# A helical minibinder against the tail terminator

The target, the tail terminator: MSTAVDILDHDDFRKLVEDNVLSAVAQYAPTYPVQLDNVPFEQPKSGYWVSLCIKTGDSQRRSIGSNLFIERTPGFVQIDVTIPKDKGHADVEKLAHKLADSLAYRKPSRGTVRGNFWKKSVGSAPVTGPYYRIMGRVFFWYEGFVKNIPAGV

The starting binder, of 63 residues: GEEDQAERIFRAVRENGLSFAFFSRAFIDVYDDSDDPDNEPLSFDQILAEAVRRAKKEQAAAQ

The predicted pose of the binder on its target:
Amino acid sequence: MSTAVDILDHDDFRKLVEDNVLSAVAQYAPTYPVQLDNVPFEQPKSGYWVSLCIKTGDSQRRSIGSNLFIERTPGFVQIDVTIPKDKGHADVEKLAHKLADSLAYRKPSRGTVRGNFWKKSVGSAPVTGPYYRIMGRVFFWYEGFVKNIPAGV
Amino acid sequence: GEEDQAERIFRAVRENGLSFAFFSRAFIDVYDDSDDPDNEPLSFDQILAEAVRRAKKEQAAAQ
Repeated sequence: MSTAVDILDHDDFRKLVEDNVLSAVAQYAPTYPVQLDNVPFEQPKSGYWVSLCIKTGDSQRRSIGSNLFIERTPGFVQIDVTIPKDKGHADVEKLAHKLADSLAYRKPSRGTVRGNFWKKSVGSAPVTGPYYRIMGRVFFWYEGFVKNIPAGV
Repeated sequence: GEEDQAERIFRAVRENGLSFAFFSRAFIDVYDDSDDPDNEPLSFDQILAEAVRRAKKEQAAAQ
């Protein structure tokens, strides 16, 4: 009798990233609002905020058997720390590193996904207008099980 | 014919009292290590056995 193998739910990866980064924001910068992908966000009048987005590339499947695969999806998490212009930059760079470190070089799991965060990049971003921005990127792949339904079954 | 690999995984999880969360991360880790060309390749049976062993250890430590 076959029972369900928990099939890769890509939303588990989004939750994994958000839980870790939001926890780090709560610890290190509790007063910064966090902008999430496709969530309404009003820029704070203070001019201090964190932006979080996830960019994925093409998924690839690797067979472990005739009808069972592990699917790997590569990409990066972008964590931007934005502050008002002319307020310096050292504390913001430290914050960006702390937030990126919530994921960087870790292999966390959530639900149906296993993550591997294998590279960190932190640096200033060019910004027009009254802001200064530090861009953090954490490069990843995440994996989970997928199953083909065999032809003729 | 040969038993479906999904069924073999499910049976191993059930018979060993494992949550699939602990099993799946162990399986993926063993599979990724064995896929590295610098490492000796493992058969499905070997990957499954090692995944069960690691998952049991980690699940016991978490309780």

The site consists mainly of target strands, where hydrophobic I64, I70 and F145 lie near charged R62, R72, R114 and E143, with loops at the margins. The binder meets it with two helices and an N-terminal loop. All structures and outcomes here are computed predictions, untested by experiment. Each design is compared with the parent sequence, the best found up to that point.

## Helix 1 and the charged edge of helix 2

Q5K/E7D, in helix 1, outperforms the starting sequence in silico. Q5 rests against target G65, whereas K5 lies against I64; position 7 makes no lasting contact in either form. Binder D4 gains a hydrogen bond to the target S66 backbone and A6 reaches target L68, although F10 and Y31 each give up an interaction. The benefit cannot be assigned to either swap alone, and both enter the parent sequence.

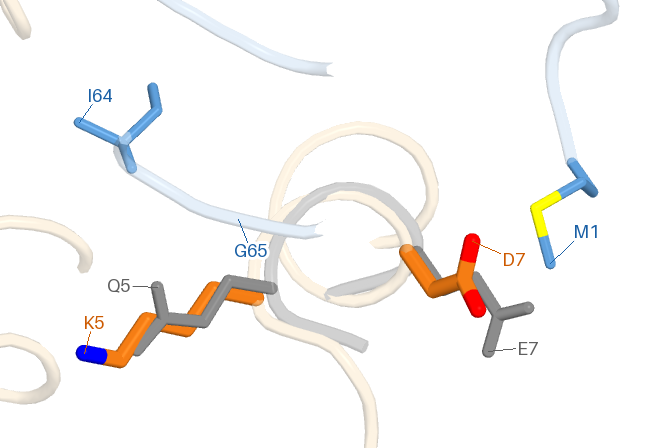
Q5K/E7D near target M1, I64 and G65, with the old binder laid onto the new pose; old side chains are gray, new ones orange and target residues blue. Each close-up shows one of several predicted models, with close polar atoms joined by dashes; the text goes by what most predictions agree on, which may be fewer bonds.

R14I, also in helix 1, ranks far worse, and the binder can no longer be placed with confidence. R14 has no persistent target contact, so the contacts offer no explanation. A β-branched, hydrophobic residue may suit this helix less well than arginine.

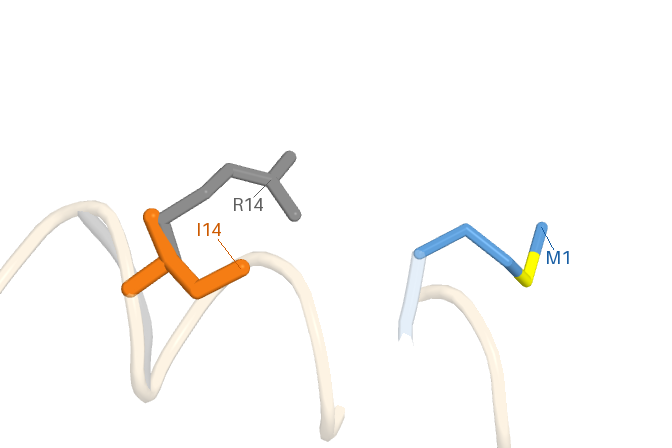
R14I near target M1, with the variant laid onto the earlier design's pose.

With I9W/D32R, predicted affinity decreases sharply and no reliable binding mode emerges. In the parent, I9 grazes target I64, L68 and F145, while D32 in helix 2 forms salt bridges with target R62 and R72, despite the nearby E143. Arginine would plausibly repel those partners, and tryptophan may be too bulky, but their effects are not separated.

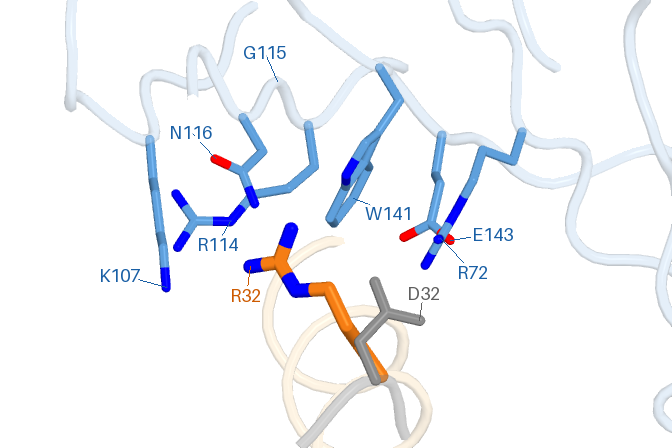
D32R among target R72, K107, R114, W141 and E143.

## The central face and its borders

R25Q, in helix 2, underperforms in silico. R25 lies against target S109; glutamine hydrogen-bonds to S109 and R114 and also leans on the latter. Elsewhere contacts are both gained and lost, the losses including binder D4's bond to target S66 and A6's contact with L68. The new hydrogen bonds apparently do not make up for removing arginine.

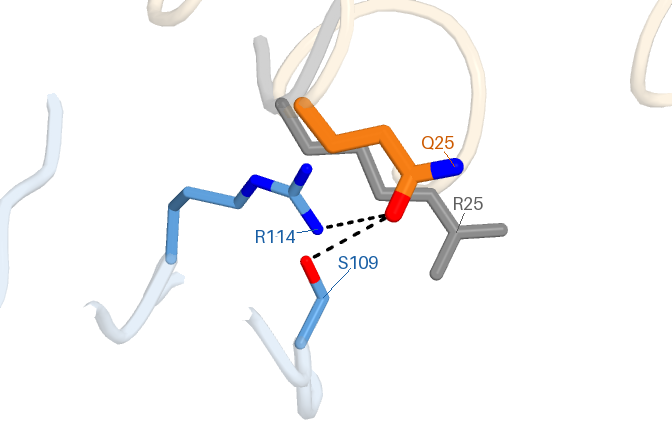
R25Q beside target S109 and R114.

I9L is predicted to strengthen binding and is carried forward. Like isoleucine, leucine only brushes target I64, L68 and F145, so the contacts do not account for the gain. Leucine keeps the hydrophobic character and generally favors helices more, which may steady helix 1.

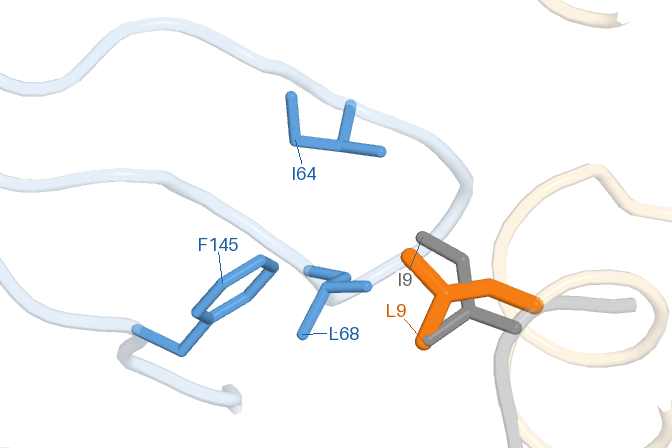
I9L beside target I64, L68 and F145.

With F20N/R25L, both in helix 2, the modelled interface deteriorates. F20 sits against target F145, whereas N20 hydrogen-bonds to the target T3 backbone and touches A4 and V5. L25 retains arginine's contact with target S109 but not with R114. Binder F10, V13 and F23 also gain contacts with the target's N-terminal loop, which seemingly fail to compensate; either swap could be responsible.

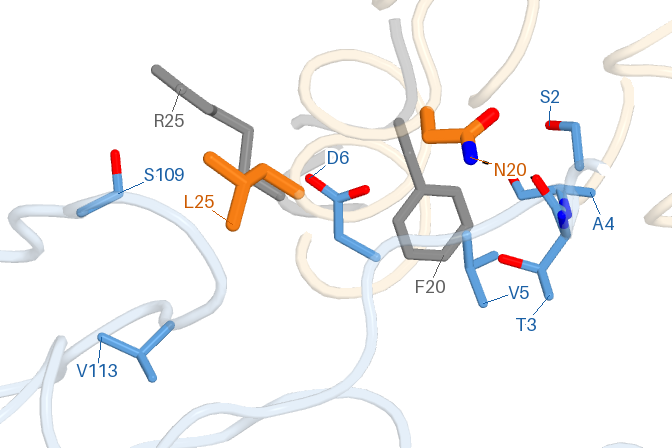
F20N/R25L with target residues S2 to D6, S109 and V113.

F20H ranks much worse, leaving the binder's position uncertain. Histidine keeps a ring but is smaller and more polar than phenylalanine. The result suggests that target F145 is better matched by a large nonpolar neighbor at this position.

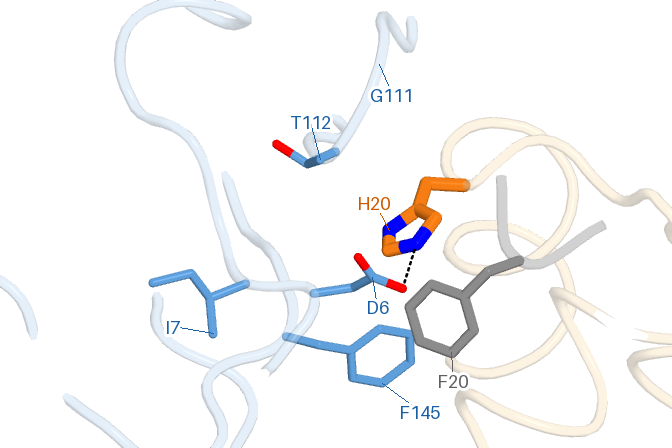
F20H near target D6, I7, G111, T112 and F145.

## The N-terminal end of the binder

D4N/A6L underperforms by a wide margin in silico, and the binder adopts a different pose. In the parent, loop residue D4 bonds to the target S66 backbone and A6, in helix 1, touches L68. N4 instead lies against target S109 and bonds to the backbones of G111 and V113, while L6 meets I70, R114, E143, G144 and F145. These contacts belong to another arrangement and do not show that either swap fits the original one.

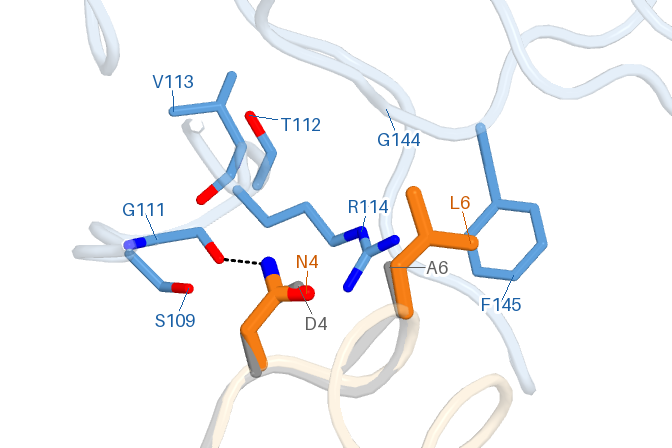
D4N/A6L with target S109, G111 to R114, G144 and F145, the old binder laid onto the new pose.

A6P/F20A is predicted to weaken binding greatly, with no dependable placement of the binder. In the parent, A6 touches target L68 and F20 touches F145. Proline may distort the start of helix 1, and alanine removes an aromatic contact, so either could contribute.

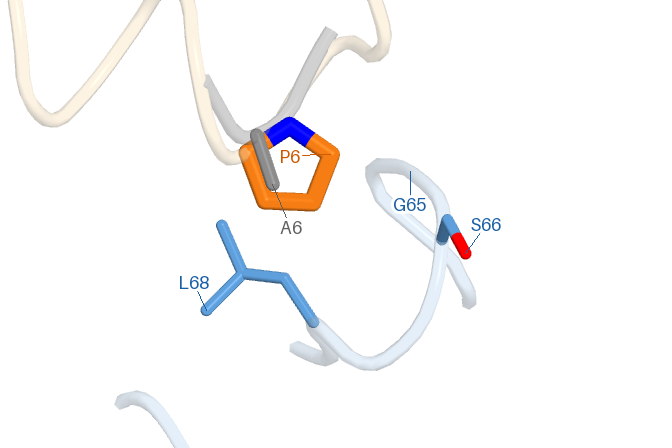
A6P near target G65, S66 and L68, with the variant laid onto the earlier design's pose.

For K5G, predicted affinity decreases steeply, and again the pose is unresolved. K5 only skims target I64 and G65, so lost contact seems an insufficient explanation. The flexibility of glycine may loosen the first turn of helix 1.

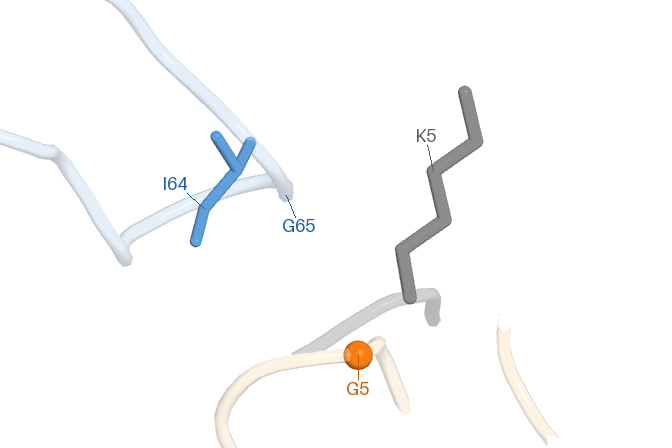
K5G beside target I64 and G65.

With F10L, the modelled interface improves, and the swap joins the parent sequence. F10 in helix 1 lies against target L68; leucine meets target V5 instead, while binder L9 settles against L68. The smaller side chain may let the helix fit more closely between these hydrophobic residues.

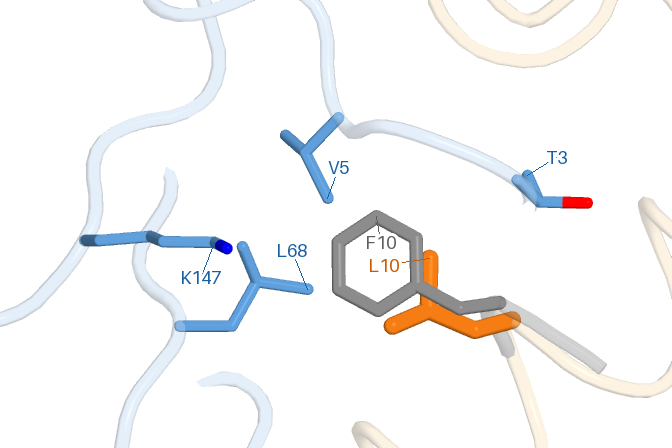
F10L among target T3, V5, L68 and K147.

D4L ranks far below this parent and yields no trustworthy pose. D4 hydrogen-bonds to both the backbone and the side chain of target S66, bonds that a leucine side chain cannot make. This isolated swap suggests that the binder's loop relies on a polar anchor.

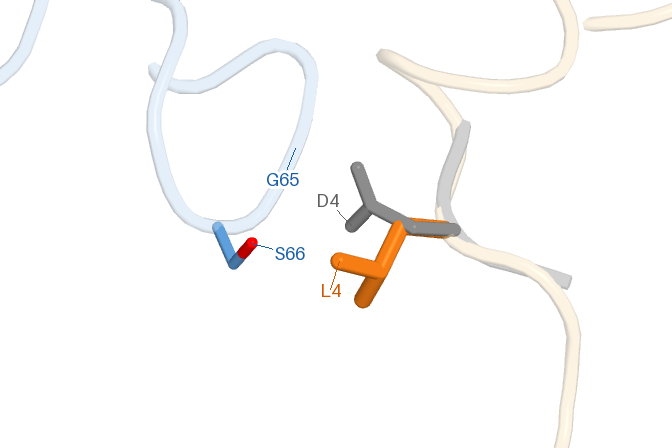
D4L near target G65 and S66, with the variant laid onto the earlier design's pose.

## The periphery of the interface

D29E, in helix 2, is predicted to weaken binding substantially. Glutamate preserves aspartate's salt bridge with target R114 and adds packing against it, while binder R25, I28 and F44 gain contacts with target S109, G144 and I64, respectively. The contacts do not explain the decline, though the longer, more flexible acid may hold the bridge in a less favorable geometry.

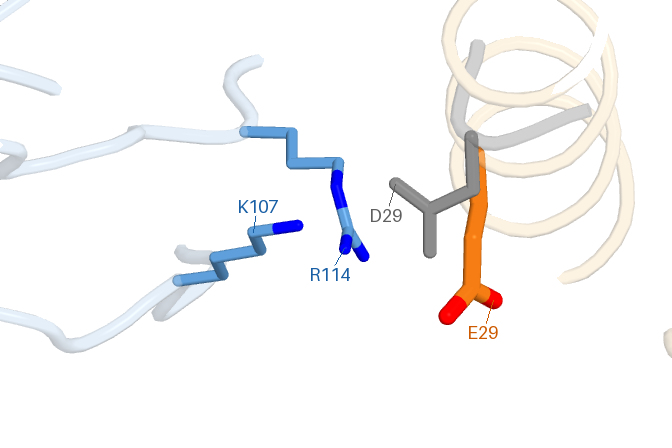
D29E near target K107 and R114.

D4E/A6E underperforms the parent in silico. E4 loses aspartate's hydrogen bonds to target S66 and finds no stable partner. E6 keeps alanine's contact with target L68 but not G65, and binder L9 comes away from target L68 and F145. A longer acid at position 4 or a charge beside the hydrophobic patch could each be the cause.

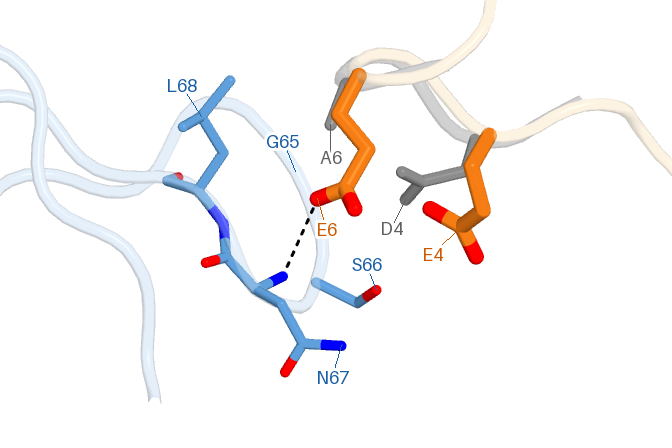
D4E/A6E along target G65, S66, N67 and L68.

F22I leaves predicted affinity essentially unchanged and is not retained. Neither side chain at this helix 2 position engages the target consistently, which fits the neutral outcome.

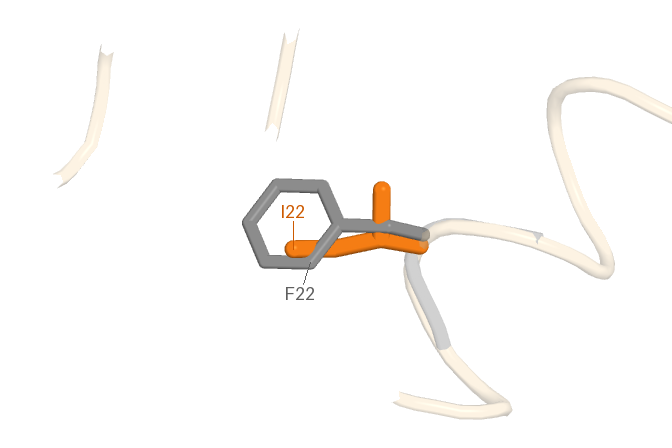
Close-up of F22I, with no target residue near enough to be drawn.

R25L, now on its own, ranks far worse. R25 rests against target R114; leucine keeps that contact and adds S109, while binder I28 reaches target G144. No lost contact explains the drop. Since every design replacing R25 declines, arginine's length or charge may matter, perhaps by pairing with binder D29 one helical turn away.

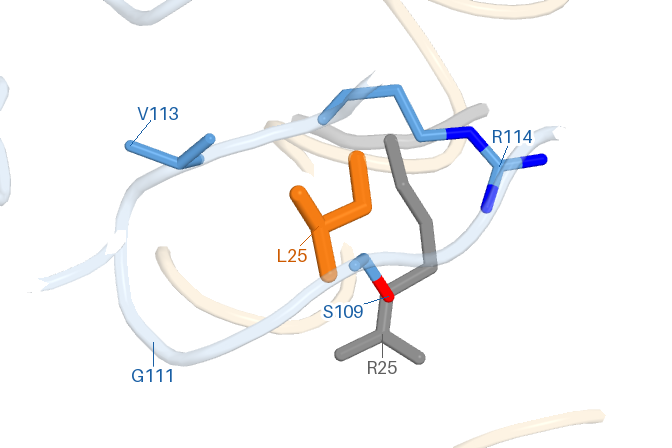
R25L among target S109, G111, V113 and R114.

## What the target asks of a binder

The best design carries Q5K/E7D/I9L/F10L. It far outperforms the starting sequence in silico, and its interface is predicted with confidence.

Its sequence is: GEEDKADRLLRAVRENGLSFAFFSRAFIDVYDDSDDPDNEPLSFDQILAEAVRRAKKEQAAAQ

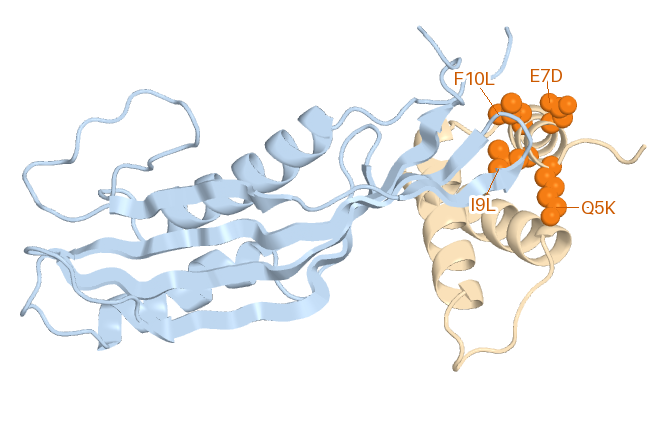
The whole final complex, with the target pale blue, the binder pale orange and side chains that differ from the start as orange spheres.

The predictions favor a hydrophobic center on helix 2. Binder F27, I28 and Y31, never varied here, together cover target I64, I70 and F145, and F20 supplies a large nonpolar ring against V5, D6 and F145. On helix 1, leucine is preferred at positions 9 and 10, facing target L68, F145 and V5. The small A6 fits beside target G65 and L68, although its replacements appear only in paired swaps.

Around this center, the predictions favor aspartates: binder D4 for hydrogen bonds to target S66, and D29, D32 and D35 for salt bridges with target R114, R72 and R62, respectively. Of these, only D4 and D29 are tested singly. Arginine is best kept at binder positions 14 and 25, and the K5/D7 pair is worth retaining.

The predictions disfavor glycine at position 5, leucine at 4, histidine at 20 and glutamate at 29; paired swaps also caution against proline at 6 and charge reversal at 32. Extra contacts alone are a poor guide, since several designs gain them and still rank worse.